The target is the NTP pyrophosphohydrolase MazG putative catalytic core domain-containing protein from Massilimicrobiota sp. An134, shown here as a sequence that may be one domain of it.

Target sequence: MKARKKDMESKPIYEYIGQPALLEQLGEEACELGQASLKMARYIRSENPTPKTAFDVTKDLVEEVSDVLVCIEELKAAGFINDKTINAMKEIKRTRWYERLGGNENV

Starting nanobody, the first baseline, with residues numbered sequentially along the chain: QVQLQESGGGLVQAGGSLRLSCAASGSILVSLMTGWYRQAPGKQRELLASIFQGGFTTYADSVKDRFTISRDNAKNTVYLQINSLKPEDTAVYYCNSVALTASREFGEYWGQGTQVTVSS

Modelled complex:
Amino acid sequence: MKARKKDMESKPIYEYIGQPALLEQLGEEACELGQASLKMARYIRSENPTPKTAFDVTKDLVEEVSDVLVCIEELKAAGFINDKTINAMKEIKRTRWYERLGGNENV
Amino acid sequence: QVQLQESGGGLVQAGGSLRLSCAASGSILVSLMTGWYRQAPGKQRELLASIFQGGFTTYADSVKDRFTISRDNAKNTVYLQINSLKPEDTAVYYCNSVALTASREFGEYWGQGTQVTVSS
Repeated sequence: MKARKKDMESKPIYEYIGQPALLEQLGEEACELGQASLKMARYIRSENPTPKTAFDVTKDLVEEVSDVLVCIEELKAAGFINDKTINAMKEIKRTRWYERLGGNENV
Repeated sequence: QVQLQESGGGLVQAGGSLRLSCAASGSILVSLMTGWYRQAPGKQRELLASIFQGGFTTYADSVKDRFTISRDNAKNTVYLQINSLKPEDTAVYYCNSVALTASREFGEYWGQGTQVTVSS
């Protein structure tokens, strides 16, 4: 199970942990990203504006976004998703979001 | 080693303005967020404004109409323009930066502070 650092970097992570564990890891990281996102929202609203809080919210957001993106890259490497499908769906989702906003700014 | 140096403080009459500077030096890979704070004697340190890597800014309600935070990436410097100064703005002003260092570690850095004194 334990490989030297150089050897481990030559194989995708999903080959070491398996696809079910990769999906579980993504689920865990998504929950952490949710917490980080909500804490940043509170920071922006000036609800917890201390130096330690500013450091924590910034660091956590960068780390958790990065963790989720790595998991997503591994899902692509494992063949669960691909860029063509995801990019098409992203365009659909972005369009629907604008439609919910009224397709434009206010009245 | 990352270092922050504030400047631009001083004595100013009520109603006046100052521009504070926070210059960063050292081995920073990327500056993620810079904040300006102040602390008056006997009071807790207060966050006034923040600027994020992408340019998004935030302000405390108490100062949002009078203070403006900005950044000059070429000079590696963050500014705080403080206008319509009042005696109650008298404090030591500090900058704080959250950064990713060249060694790819998160760090939090503080300057030594610059005194702003507003006379009536």

Every structure and every binding outcome described here was computed by a structure prediction model; none was measured in an assay.

For binding to the target, L32V/M33R/S50T was predicted to be harmful, so the starting design remained the baseline. All three positions touched the target beforehand. In CDR1, the binder's L32 lay against target T58 and V62, and its M33 against target A54; in CDR2, the binder's S50 formed a hydrogen bond to target Y43. In the variant, the model could not place any of the three new side chains with confidence. One plausible reason is that R33 brought a positive charge to a spot where an uncharged side chain had rested on a small alanine. Because the swaps were made together, the loss cannot be assigned to any one of them.

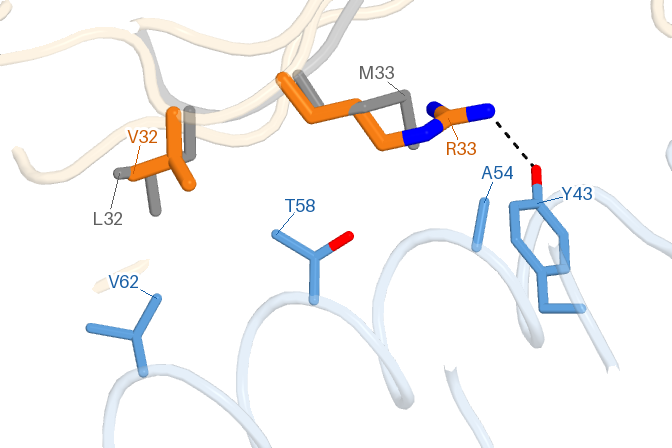
L32V and M33R in the binder, near target Y43, A54, T58 and V62, with the old side chains in gray, the new ones in orange and the target's residues in blue. In every panel, a dashed line is a polar contact in that particular model; a bond that most other predictions lack is treated as absent in the text.

T58P vs. the baseline: predicted to be equivalent, and the baseline was kept. The binder's T58, in CDR2, rested against target I44, and P58 made the same contact. Threonine and proline are both compact, and each can offer carbon atoms to an isoleucine, which probably explains why the exchange cost nothing in the model.

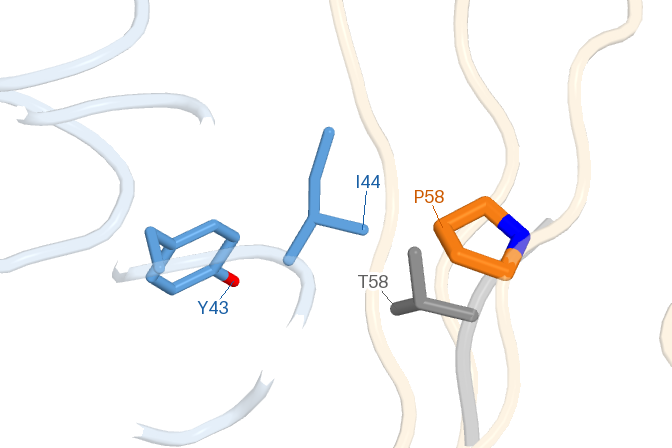
T58P in the binder's CDR2, near target Y43 and I44.

Predicted binding by the Y59T variant resembled that of the baseline, which did not change. Y59 sits next to T58 in the binder, but it only grazed target S46, and T59 had no lasting contact with the target at all. A large aromatic ring was therefore removed with little lost from the interface, which fits the flat result.

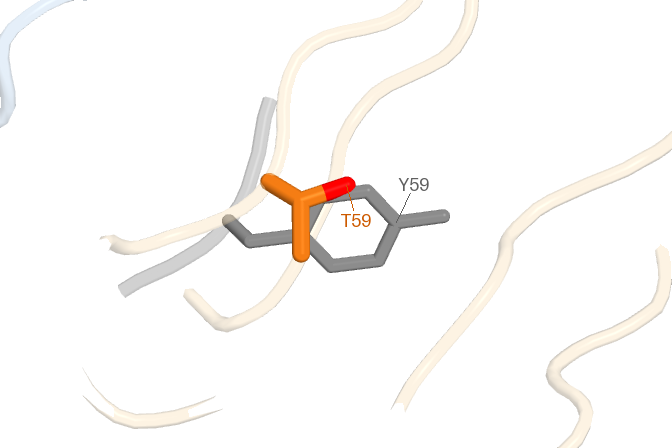
Y59T in the binder's CDR2, with no target residue close enough to be drawn.

The effect of M33L on binding was predicted to be favorable, and the variant became the new baseline. The binder's M33 had touched only target A54. L33 kept that contact and added one to target Y43. Leucine is as nonpolar as methionine but branched and less flexible, so it may fill the space between the alanine and the tyrosine ring more steadily.

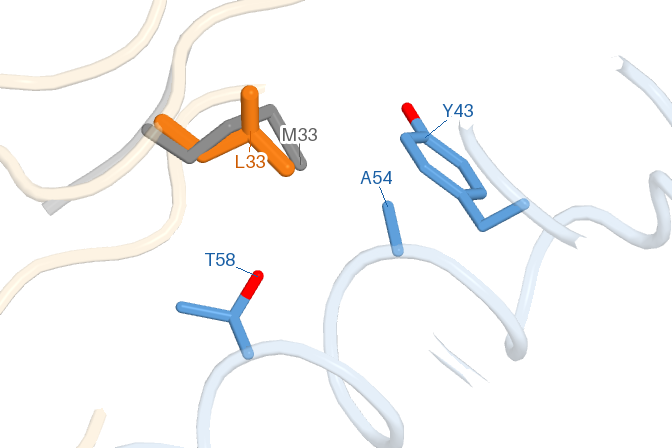
M33L in the binder's CDR1, near target Y43, A54 and T58.

For binding to the target, L33F/F52Y/V98A was predicted to be very harmful, and the M33L design stayed the baseline. Before the swaps, the binder's L33 touched target Y43 and A54, F52 in CDR2 lay against target M40 and Y43, and V98 in CDR3 lay against target F55 and T58. None of the replacements was placed with confidence. The set changed side-chain size at two contact positions and added a polar hydroxyl at the third, so a poorer fit is a reasonable inference, but the variant does not show which swap did the damage.

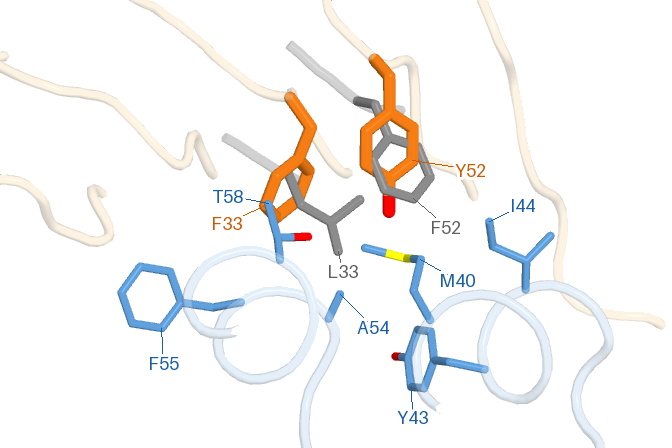
L33F and F52Y in the binder, near target M40, Y43, I44, A54, F55 and T58.

R104G vs. the baseline: predicted to be equivalent, with no change of baseline. R104 is in CDR3 but had no steady contact with the target, and neither did G104. Removing a long, charged side chain here took nothing away from the modelled interface, which is probably why the prediction hardly moved.

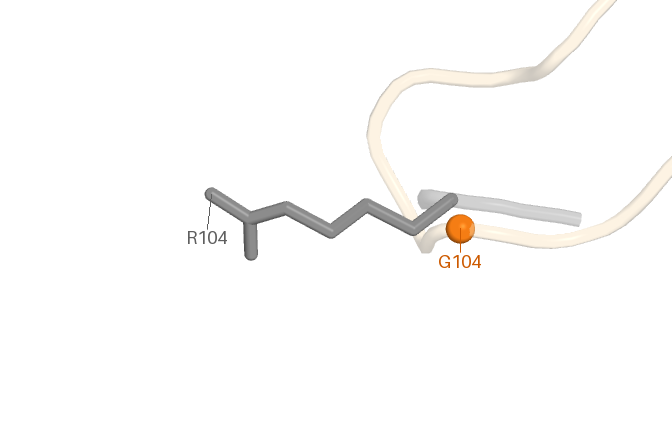
R104G in the binder's CDR3, with no target residue close enough to be drawn.

Predicted binding by the L33P variant trailed that of the baseline by a wide margin, so L33 was retained. This was the leucine in contact with target Y43 and A54, and the model had no confident placement for P33. Proline is smaller than leucine and restricts the backbone, so it may have disturbed the CDR1 loop as well as giving up nonpolar surface.

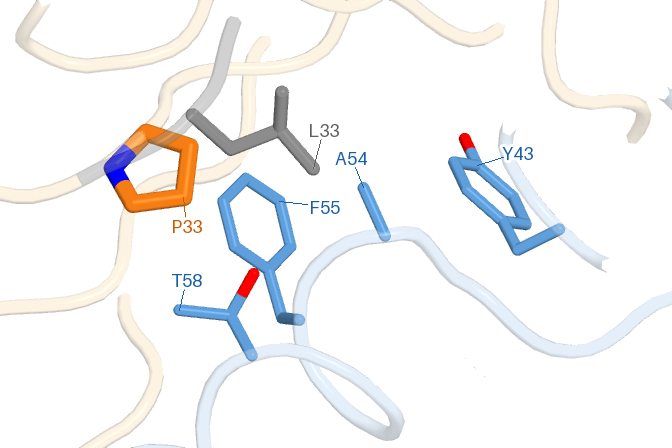
L33P in the binder's CDR1, near target Y43, A54, F55 and T58.

The effect of N96K on binding was predicted to be strongly unfavorable, and the baseline stood. N96, at the start of CDR3, had no steady contact with the target, and K96 could not be placed confidently. The contacts therefore do not explain the size of the drop. It may be that a longer, positively charged side chain upset its surroundings, but the model does not show how.

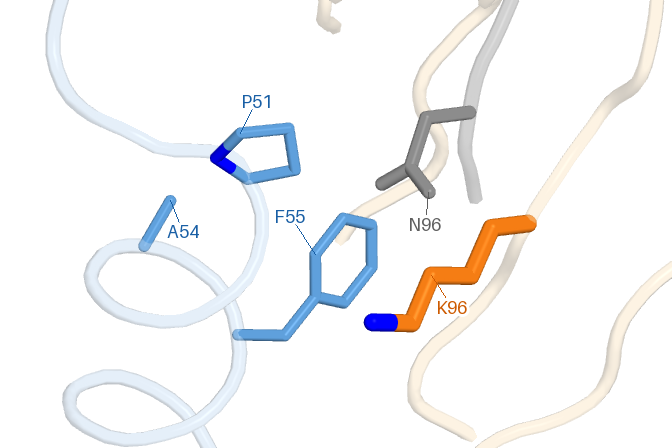
N96K in the binder's CDR3, near target P51, A54 and F55.

For binding to the target, L33I was predicted to be harmful, and the baseline again kept its leucine. L33 had been resting on target Y43 and A54, whereas I33 had no confident placement. Isoleucine is just as nonpolar and has the same number of atoms, so greasiness alone cannot account for the result. The different branching of the side chain is the likelier cause.

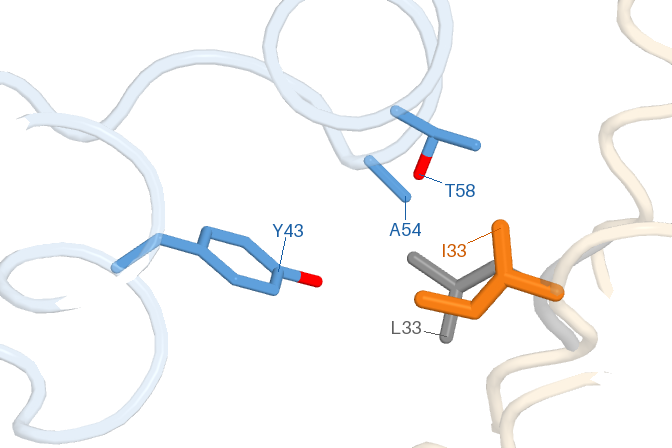
L33I in the binder's CDR1, near target Y43, A54 and T58.

E108F vs. the baseline: predicted to be equivalent, so E108 stayed. The binder's E108, in CDR3, lay against target F55. F108 kept that contact and reached target P51 too, as an aromatic ring readily might. Elsewhere, however, the binder's T58 lost its contact with target I44. The gain and the loss may have roughly cancelled.

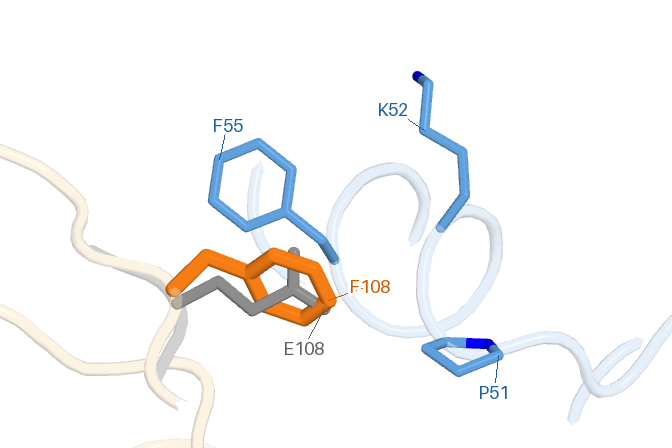
E108F in the binder's CDR3, near target P51, K52 and F55.

Predicted binding by the V30S/T58I/A99V variant surpassed that of the baseline, and all three swaps were carried forward. Only one of them altered a listed contact: the binder's T58 had touched target I44, and I58 touched both I44 and Y43. Isoleucine offers more nonpolar surface than threonine, which suits those neighbors. Positions 30 and 99 had no steady target contact before or after. It is tempting to credit T58I, but the three were not separated, so the shares remain unknown.

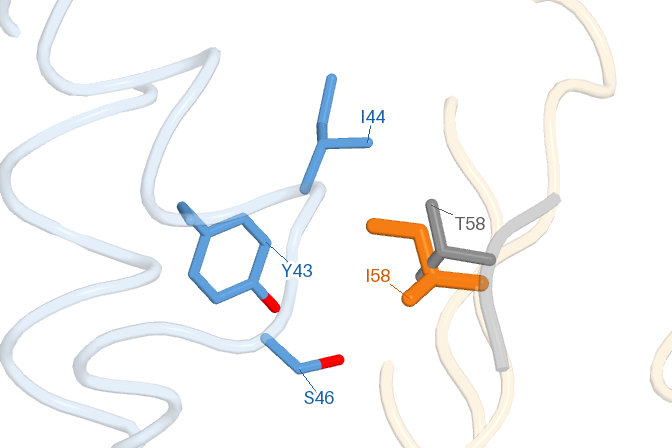
T58I in the binder's CDR2, near target Y43, I44 and S46.

The effect of L33F on binding was predicted to be unfavorable, this time with F33 as the only swap, and the baseline was unchanged. L33 touched target Y43 and A54; F33 was placed confidently but touched only A54. The bulkier, flat ring probably fits this space less well than leucine, despite being nonpolar and having a tyrosine nearby.

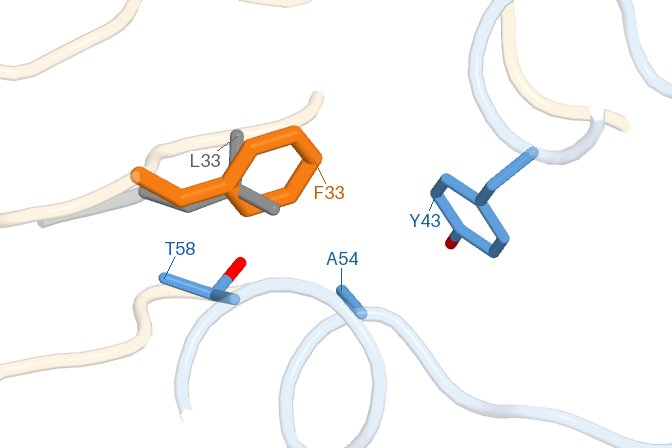
L33F in the binder's CDR1, near target Y43, A54 and T58.

For binding to the target, V98Y was predicted to be very harmful, and the baseline kept its valine. The binder's V98, in CDR3, lay against target F55 and T58. Y98 is far larger and carries a hydroxyl, and the model could not settle on a position for it. The likely reading is that there is too little room here for a big aromatic side chain.

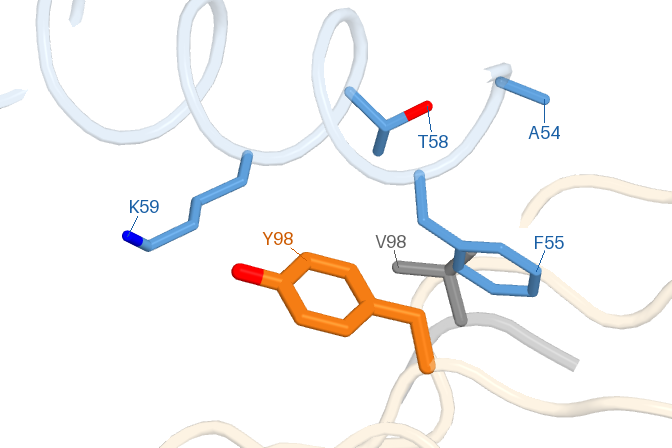
V98Y in the binder's CDR3, near target A54, F55, T58 and K59.

S31L vs. the baseline: predicted to be stronger, and the variant became the new baseline. Neither S31 nor L31, in CDR1, had a steady contact with the target. The changes appeared elsewhere. The backbone of the binder's L47 gained a hydrogen bond to target N48, and E108 gained a contact with target P51, while S50 lost its hydrogen bond to target Y43 and I58 lost its contact with Y43. The predicted benefit may therefore be indirect, but these contacts do not establish how it arose.

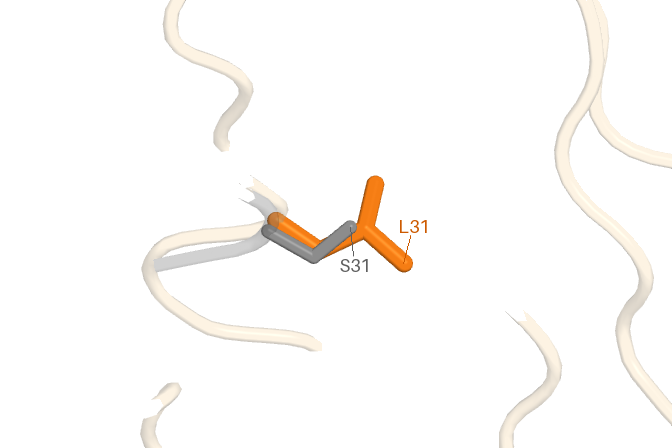
S31L in the binder's CDR1, with no target residue close enough to be drawn.

Predicted binding by the T34K/I58T/V98I variant fell far below that of the baseline, so none of its swaps was kept. The contacts at the swapped positions looked sound. I98 held on to target F55 and T58 and added A54, T58 of the binder still touched target I44, and K34, like T34 before it, had no steady contact. Elsewhere, L47 and S50 regained contacts with target Y43, while the L47 backbone bond to target N48 and the E108 contact with target P51 disappeared. This mixture does not explain so large a drop. The new positive charge at position 34 is one suspect, but the swaps were not tested apart.

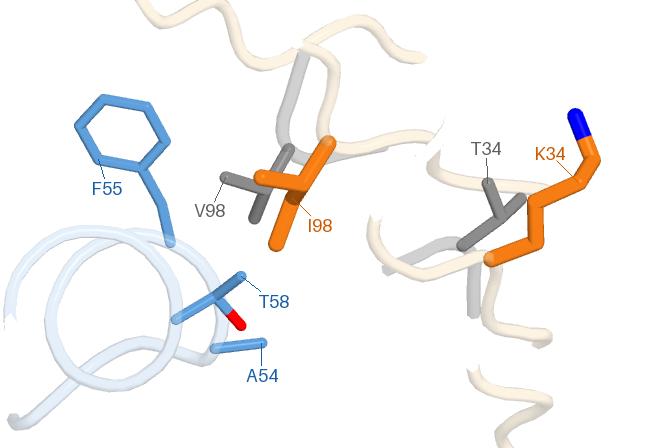
T34K and V98I in the binder, near target A54, F55 and T58.

The effect of F106L on binding was predicted to be strongly unfavorable, and the baseline held. The binder's F106, in CDR3, spanned target F55, K59, V62 and E63. L106 touched only K59, and the L47 backbone bond to target N48 was lost as well. Leucine is nonpolar too, but it is smaller and lacks the ring, so it probably could not cover the same stretch of the target.

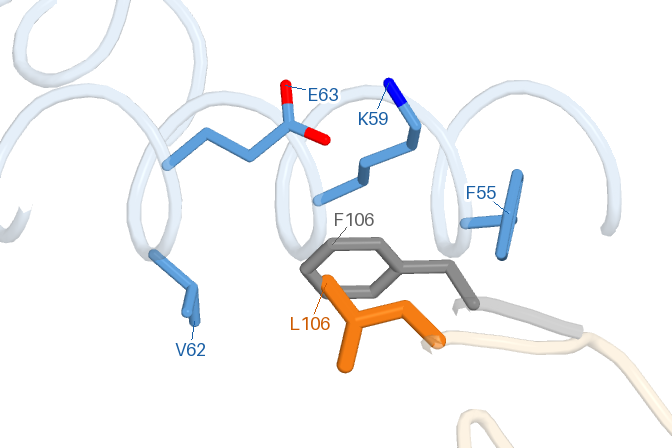
F106L in the binder's CDR3, near target F55, K59, V62 and E63.

For binding to the target, F52Y was predicted to be harmful, and F52 was retained. In this baseline, the binder's F52 lay against target M40. Y52 kept that contact and added both packing and a hydrogen bond to target T58. Yet the binder's L33 lost target Y43, and I58 lost target I44. The added hydroxyl may have bought a polar contact at the expense of nonpolar ones nearby.

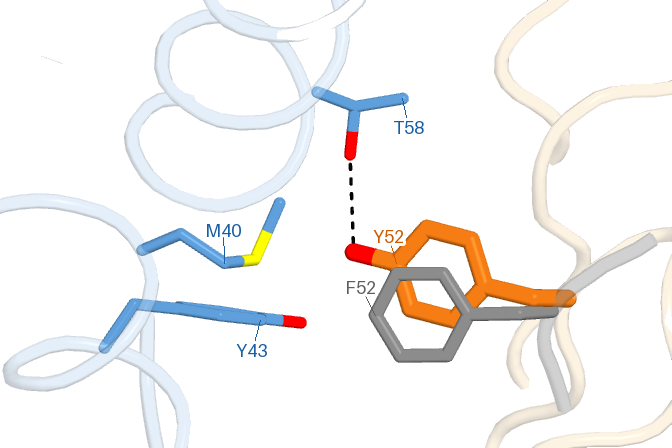
F52Y in the binder's CDR2, near target M40, Y43 and T58.

G107N vs. the baseline: predicted to be equivalent, so G107 stayed. The binder's G107, in CDR3, came only marginally close to target F55, and N107 did the same. Its neighbor E108 lost contact with target P51, with no visible cost. Position 107 probably contributes too little for the added polar side chain to matter.

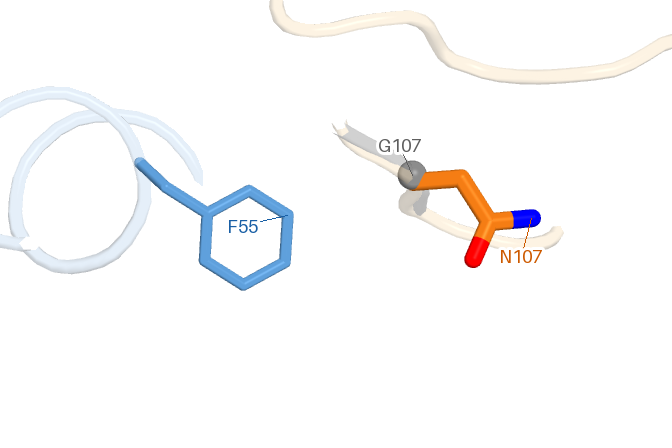
G107N in the binder's CDR3, near target F55.

The overall best design is therefore the S31L variant, which carries V30S, S31L, M33L, T58I and A99V relative to the start and is predicted to bind far more strongly than the starting nanobody.

Final design: QVQLQESGGGLVQAGGSLRLSCAASGSILSLLLTGWYRQAPGKQRELLASIFQGGFTIYADSVKDRFTISRDNAKNTVYLQINSLKPEDTAVYYCNSVVLTASREFGEYWGQGTQVTVSS

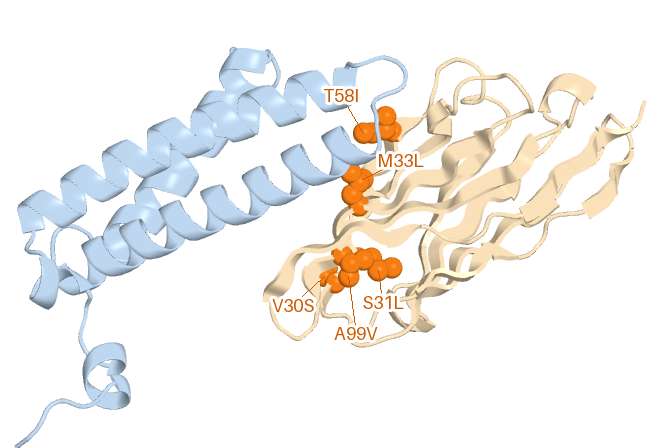
The whole final complex, with the target in pale blue, the binder in pale orange and the side chains that differ from the start as orange spheres.

The predictions favor a binder that presents a largely nonpolar surface to the target's helices. Position 33 is the best-tested example. Leucine was preferred to methionine, isoleucine, phenylalanine and proline, so the side chain there should be not only nonpolar but leucine-shaped; arginine also fared badly, though only alongside other swaps. Position 106 calls for phenylalanine, whose ring spans target F55, K59, V62 and E63. Position 52 favors phenylalanine over tyrosine against target M40, even though tyrosine gained a hydrogen bond.

At position 98, valine against target F55 and T58 is the safest choice. Tyrosine was predicted to be very harmful alone, while alanine and isoleucine appeared only in losing combinations. At position 58, a compact side chain against target I44 suffices, and isoleucine may be better, though it was never isolated. L32, F56, L47 and W110 also contribute nonpolar contacts in the final model, but L32 was changed only in a combination and the other three were never changed, so their importance is inferred.

Counting contacts alone is a poor guide. In the predictions, S31L helped without touching the target, and N96K hurt badly at a position that had no steady contact. They advise against lysine at 96, and suggest caution about it at 34. Positions 59, 104, 107 and 108 tolerated the single swaps tried there, so they offer freedom for other design needs, but those swaps gave no sign of a gain in predicted binding.